The binder covers a largely hydrophobic, mostly helical surface, edged with lysines and arginines, on an SCP2 domain-containing protein from Oceanirhabdus. All structures here are predicted, and every effect on binding is judged by computation, not measured.

Target sequence: MSKFKKMIISLVLKIMGKALVYLYKKDDETFHNLIDFCDGESFKIRIANLNIFLHIMIKDKNTRRMEIIKNDNKECDIEIIFKNINYAFKVFMGKKSIHEAYAERAFILKGDIHKAMGLVRGLYIVEYLLFPKFIWRRILKEKPKTFARKFIVYMRVLR

Starting binder, a 93-residue minibinder: DDLEDFFDALEDDDPYVIYFLIFLLKPYAKTAKKSGGHDFDILKQAFQIAKALIAFVDAKKKKDGSPKYKKLLKKLEKVQDILADVIDDDDDD

Predicted structure:
């Protein structure tokens, strides 16, 4: 079961990363939530003591371009660090909201709190677009503001 | 439909996880089939997850015998078949 959790979390993180890259460029609401990040700044979502991470850098704010960094250089401006794989799995499977997980001390935020809160709001848009309706309605108190469409996001993840 | 009741009644991670992944992977597999797919790394990962879940659910079906595992197994096999058709015999790179 632990091997399955690692495989699933790795896939979900990859899909979320590709979705976020697309939305930063094409969805004004996602861009606005991430407005405080400057060129060259990056953020990472990872699981403690495991080589499972998503690392993204803002490349050009004017053209709304961000890139997924495949190598873990360990330096980034914002980190979300899940304590262990079981907590991460509950969040990525939509069993717990990000707010519930933070209140339960399931992950640590490192870095500027204003940027981290913007990142969390951007992740809510990603969750809304990627999760089935019966899941996101449970974990999100309200539909996040976005002009993006779920089908188009899935199409872009393929590229 | 039955998805909301199934989700609410679950205390077991396995059935919920399988149902969530079907809802995540199925639109992805259908989209990849129609468009011809450009990110085979994600397709291969999705196929490996479907394969692993099939083996897991099959083991649970043999141990438990519940009809829910039979239904989940059929849905997972359909997703795997779609992914296999898209992946074909492509090499890793």
């Amino acid at each position: 079961m632990s091997k399955f959790k690692k495989m699933i979390i790795s896939l979900v993180l990859k899909i979320m990363g590709k979705a976020l890259v697309y939305l930063y460029k094409k969805d004004d609401e996602t861009f606005h939530n991430l407005i405080d990040f400057c060129d060259g700044e990056s953020f990472k979502i990872r699981i403690a003591n495991l080589n499972i991470f998503l690392h993204i850098m803002i490349k050009d704010k004017n053209t709304r371009r961000m890139e997924i960094i495949k190598n873990d250089n360990k330096e980034c401006d914002i980190e979300i660090i899940f304590k262990n794989i079981n907590y991460a799995f509950k969040v990525f499977m939509g069993k717990k909201s990000i707010h519930e997980a933070y209140a339960e001390r399931a992950f640590i935020l490192k870095g500027d709190i204003h940027k981290a809160m913007g990142l969390v709001r951007g992740l809510y848009i990603v969750e809304y677009l990627l999760f089935p309706k019966f899941i996101w309605r449970r974990i999100l108190k309200e539909k996040p503001k976005t002009f993006a469409r779920k089908f188009i996001v899935y199409m872009r993840v393929l590229r | 439909d039955d998805l909301e009741d199934f989700f609410d009644a679950l205390e077991d991670d396995d059935p919920y996880v399988i149902y969530f992944l079907i809802f995540l992977l199925k639109p992805y597999a259908k989209t990849a089939k129609k468009s011809g797919g450009h990110d085979f790394d994600i397709l291969k990962q999705a196929f490996q997850i479907a394969k692993a879940l099939i083996a897991f659910v099959d083991a649970k079906k043999k141990k438990d015998g519940s009809p829910k595992y039979k239904k989940l197994l059929k849905k997972l096999e359909k997703v795997q078949d779609i992914l296999a058709d898209v992946i074909d015999d492509d090499d890793d790179d």

Problem: How does a binder with asparagine in place of Asp39 compare with the starting design?

Solution: It is predicted to bind more tightly and becomes the current lead. This loop position loses its salt bridge to the target's Lys18 but keeps a backbone hydrogen bond to Leu158. Asn39 and the binder's Leu43 now both pack against that leucine, which may help repay the loss.

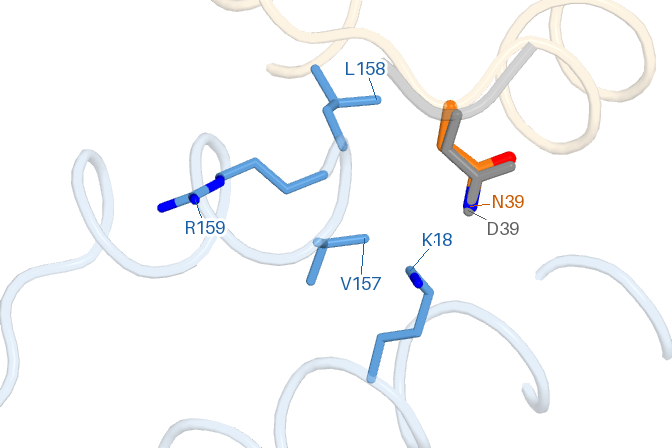
Asparagine (orange) in place of Asp39 (gray), with the target's Lys18 and Leu158 among the blue residues. The close-ups each come from a single predicted structure, whose polar contacts are dashed; some don't hold up in repeat predictions, and the text doesn't count them.

Problem: Would leucine in place of Tyr28, with methionine in place of Gln45, be a step backward?

Solution: No, a large predicted step forward, and both are kept. On helix 2, Leu28 retains the target's Ile15, Tyr154 and Leu158 while releasing Val157. On helix 3, glutamine only grazed the target, whereas Met45 rests against its Ser10 and Leu11. Nonpolar side chains plausibly suit this greasy surface, though neither substitution can claim the credit alone.

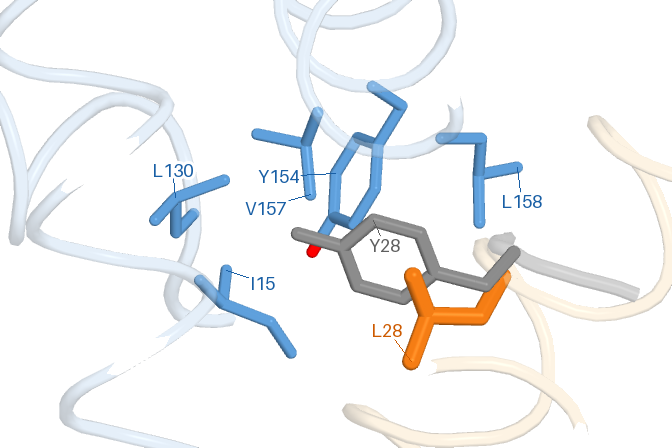
Leucine in place of Tyr28, near the target's Ile15, Tyr154 and Leu158.

Problem: Does threonine in place of Ile42 improve or worsen binding?

Solution: Neither; it looks neutral in the model, so Ile42 stays. Isoleucine on helix 3 reaches the target's Lys14, Ile15, Lys18 and Val157, and the smaller threonine only Lys14. The contacts do not explain why this costs so little.

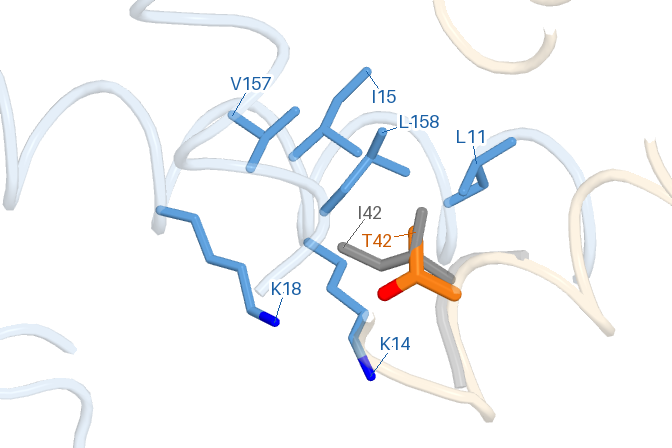
Threonine in place of Ile42, near the target's Lys14, Ile15 and Lys18.

Problem: How does binding shift, if at all, with tyrosine in place of Leu53?

Solution: Predicted binding hardly shifts, and Leu53 remains. Either side chain lies against the target's Phe4 from helix 3, so the ring seems to add little.

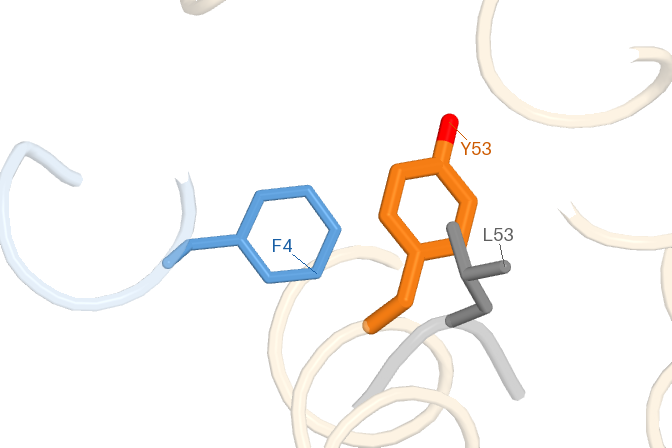
Tyrosine in place of Leu53, beside the target's Phe4.

Problem: How does the design with alanine in place of Lys34 compare with the current lead?

Solution: It is expected to bind about as well, and is not adopted. This helix 2 lysine merely brushes the target's Phe151 and alanine makes no lasting contact, suggesting a peripheral position.

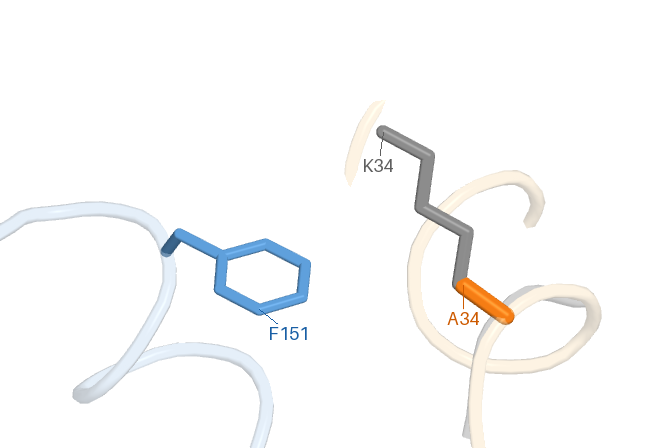
Alanine in place of Lys34, near the target's Phe151.

Problem: Would tryptophan in place of Thr31, with isoleucine in place of Ala46, be a setback?

Solution: Yes, predicted binding worsens sharply, and both are dropped. Ile46 settles against the target's Leu11. Trp31 keeps the target's Phe151, Tyr154 and Met155 but loses Leu158, as do the binder's Asn39 and Leu43. The bulky ring may pry this region apart, although it is not tested alone.

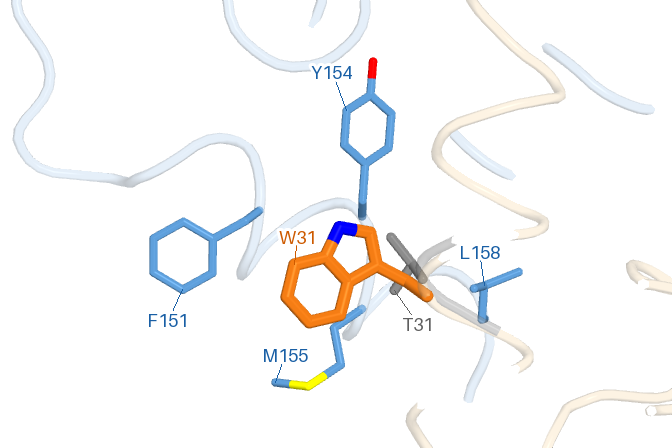
Tryptophan in place of Thr31, near the target's Tyr154, Met155 and Leu158.

Problem: Does tyrosine in place of Phe6 help or hurt?

Solution: Neither, by prediction, so Phe6 stays. Both rings reach from helix 1 to the target's Phe4. The binder's Ala9 and Leu10 also come to touch it, without evident benefit.

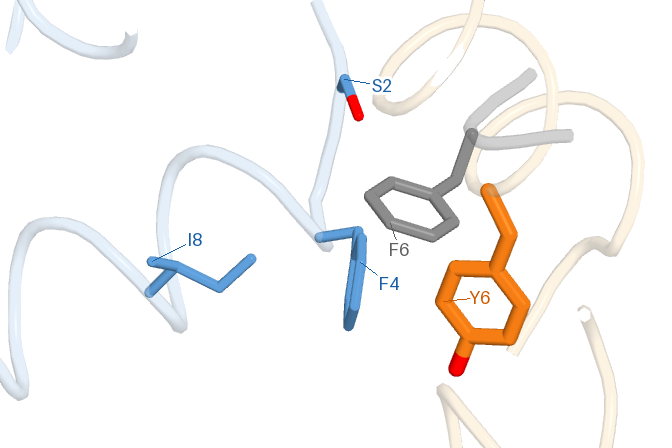
Tyrosine in place of Phe6, near the target's Phe4 and Ile8.

Problem: Which way does binding move with lysine in place of Leu24, threonine in place of Ser35 and alanine in place of Ile49?

Solution: Steeply downward in the model; none is kept. Ile49 on helix 3 nestles among the target's Phe4, Met7, Ile8 and Leu11, which alanine scarcely reaches. Lys24 brings a charge against the target's Phe131, Thr35 meets its Met155, and the binder's Tyr16 loses its hydrogen bond to the target's Met93. A vacated hydrophobic patch and a poorly placed charge are both plausible causes.

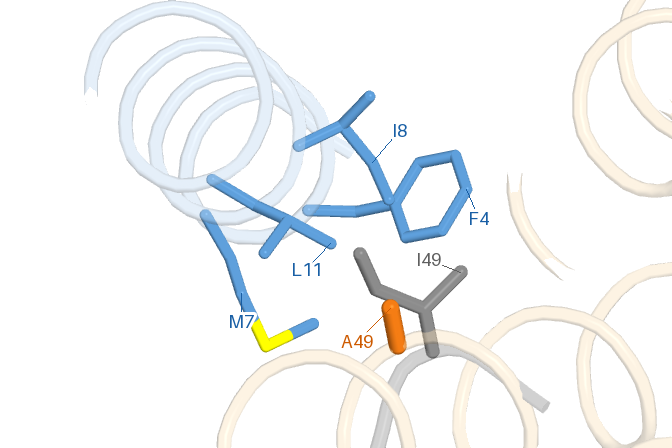
Alanine in place of Ile49, facing the target's Phe4, Met7, Ile8 and Leu11.

Problem: How does aspartate in place of Leu25, with leucine in place of Asn39, compare with the current lead?

Solution: Predicted binding is far weaker, and the pair is discarded. Leu25 lay at the fringe of the target's Leu11, and Asn39 hydrogen-bonded to its Leu158. The variant cannot be placed reliably, so its contacts are unknown; a charge near nonpolar surface or an altered loop could be responsible.

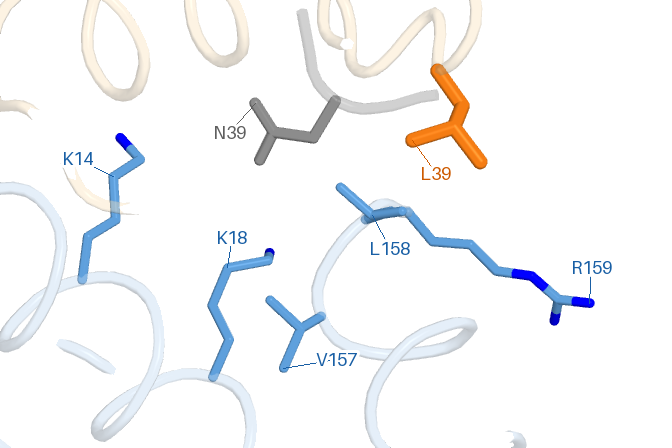
Leucine in place of Asn39, laid onto the earlier design's pose near the target's Lys18 and Leu158.

Problem: Would we lose ground with tyrosine in place of His38, phenylalanine in place of Ile42 and phenylalanine in place of Ala52?

Solution: Yes, a great deal by prediction, so the current lead stands. Tyr38, like histidine, only skims the target's Leu158. Phe42 trades the target's Lys18 and Val157 for Leu11, and Phe52 adds its Met7 to Phe4. The binder's Asn39 and Leu43 stop packing against the target's Leu158, perhaps because the rings crowd the fit.

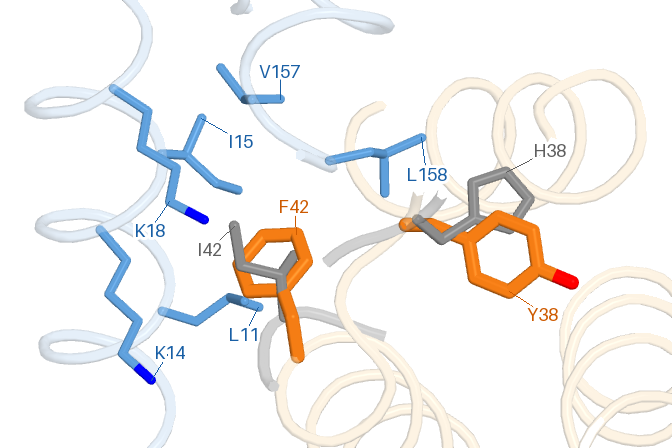
Phenylalanine in place of Ile42 and tyrosine in place of His38, near the target's Lys14, Ile15 and Leu158.

Problem: Is binding improved or worsened by tyrosine in place of Phe20, alanine in place of Asp41 and glycine in place of Leu43?

Solution: Greatly worsened in the model, and all are set aside. The original residues supply, respectively, packing on the target's Met93, Phe131 and Ile135, a salt bridge to its Lys14, and contact with its Leu158. No dependable complex emerges, so blame cannot be assigned, though glycine tends to destabilize helices.

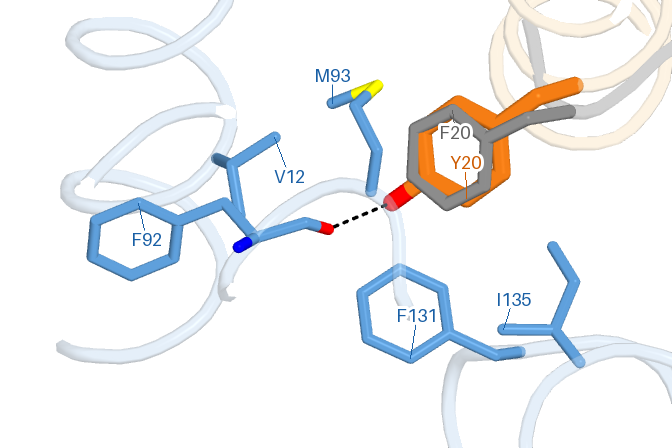
Tyrosine in place of Phe20, near the target's Met93, Phe131 and Ile135.

Problem: How does binding respond to tyrosine in place of Asp13, isoleucine in place of Ala32 and isoleucine in place of Asn39?

Solution: It is predicted to fall sharply, and nothing carries forward. Tyrosine cannot reproduce the salt bridge from loop residue Asp13 to the target's Lys95. Ala32 and Asn39 both sit by the target's Leu158, where branched side chains might fit poorly, but the variant's placement is too uncertain to tell.

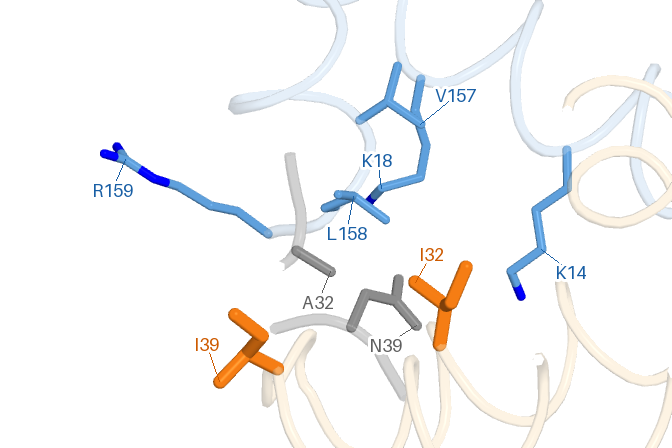
Isoleucines in place of Asn39 and Ala32, laid onto the earlier design's pose near the target's Leu158.

Problem: How do alanine in place of His38, methionine in place of Ala46 and threonine in place of Ala52 fare against the current lead?

Solution: The design is predicted to bind more tightly and takes over as the current lead. Ala38 and Met46 turn glancing contacts into packing on the target's Leu158 and Leu11, respectively, while Thr52 stays on its Phe4. The binder's Ile42 gains the target's Leu158 as Asn39 stops packing there. A closer fit may explain the gain, which belongs to the three together.

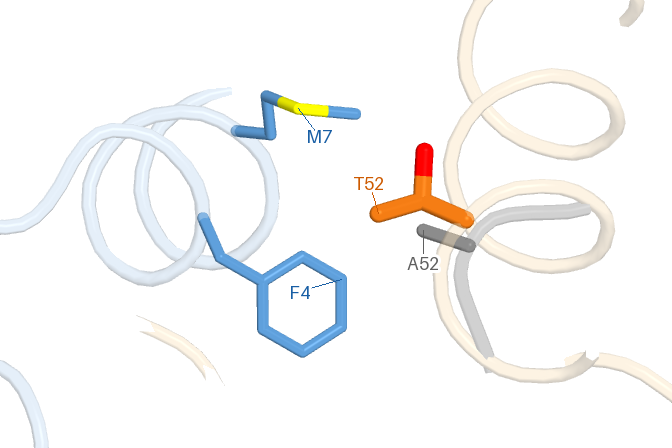
Threonine in place of Ala52, near the target's Phe4 and Met7.

Problem: Would threonine in place of Phe20, proline in place of Asn39 and tyrosine in place of Leu53 be a step backward?

Solution: Yes, a large one in the model, and none is retained. Thr20 touches the same target residues as phenylalanine, but with less nonpolar surface. Pro39 lacks an amide hydrogen, and the backbone bond to the target's Leu158 disappears, as does the bond from the binder's Tyr16 to the target's Met93. Tyr53, still on the target's Phe4, was neutral alone earlier, so suspicion falls on the other two.

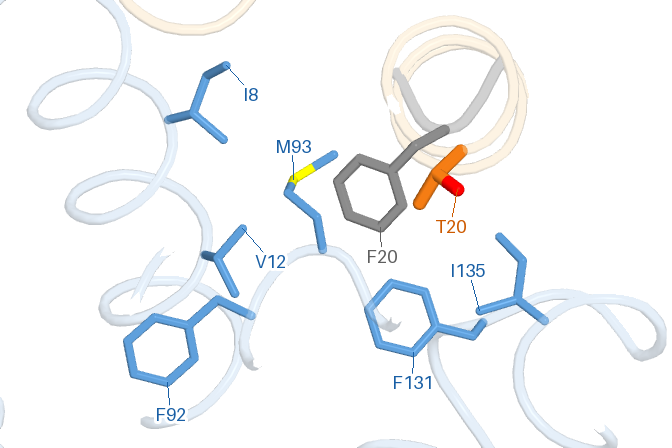
Threonine in place of Phe20, near the target's Met93, Phe131 and Ile135.

Problem: Does phenylalanine in place of Ala9, with arginine in place of Tyr19, improve or worsen binding?

Solution: Neither; the prediction is about level, and the current lead holds. Phe9 on helix 1 adds the target's Phe4 and Ile8 to Phe89, while position 19 hardly meets the target's Phe134 either way. The binder's Asp14 loses its salt bridge to the target's Lys95, possibly offsetting the extra packing.

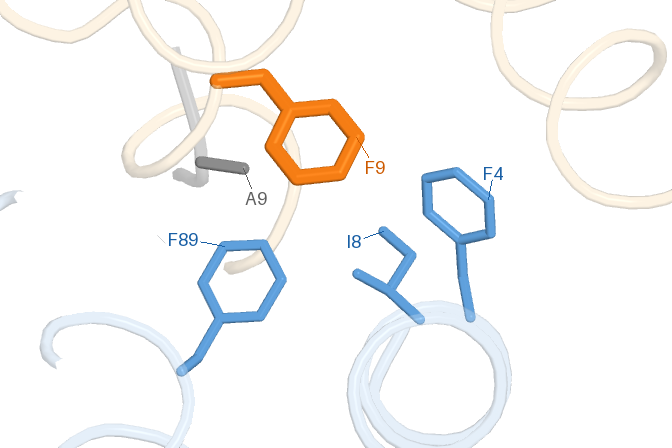
Phenylalanine in place of Ala9, with the old binder laid onto the new pose, near the target's Phe4, Ile8 and Phe89.

The best design overall carries Leu28, Ala38, Asn39, Met45, Met46 and Thr52. It is predicted to bind far better than the start, with a confidently modelled interface.

Final sequence: DDLEDFFDALEDDDPYVIYFLIFLLKPLAKTAKKSGGANFDILKMMFQIAKTLIAFVDAKKKKDGSPKYKKLLKKLEKVQDILADVIDDDDDD

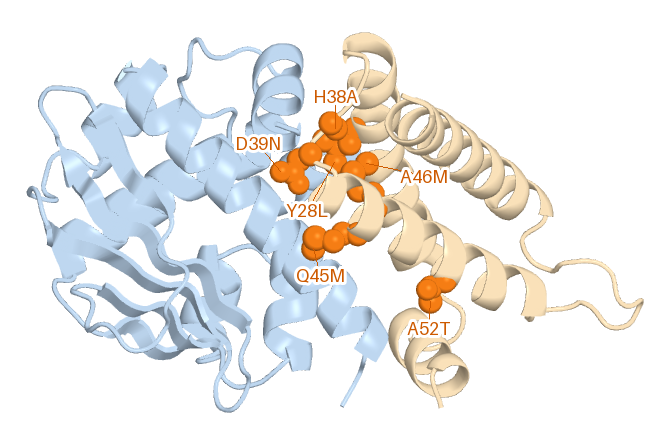
The final complex, with the target pale blue, the binder pale orange and substituted side chains as orange spheres.

For this target, the predictions favor nonpolar packing by moderately sized side chains. The binder's Met45, Met46 and Ile49 cover the target's Leu11, while Leu28 and Thr31 meet its Tyr154 and Leu158. A neutral Asn39 keeps the backbone bond to that leucine, with a small Ala38 alongside. The binder's aromatic Tyr16 and Phe20 engage the target's Met93 region, and its acidic Glu11 and Asp14 pair with the target's Lys95.

The predictions disfavor, though only in combined substitutions, bulky rings at binder positions 31, 38, 42 and 52, charges at 24 and 25, shrinking Ile49, replacing Phe20, and leucine, isoleucine or proline at 39. Extra contacts alone do not ensure better predicted binding.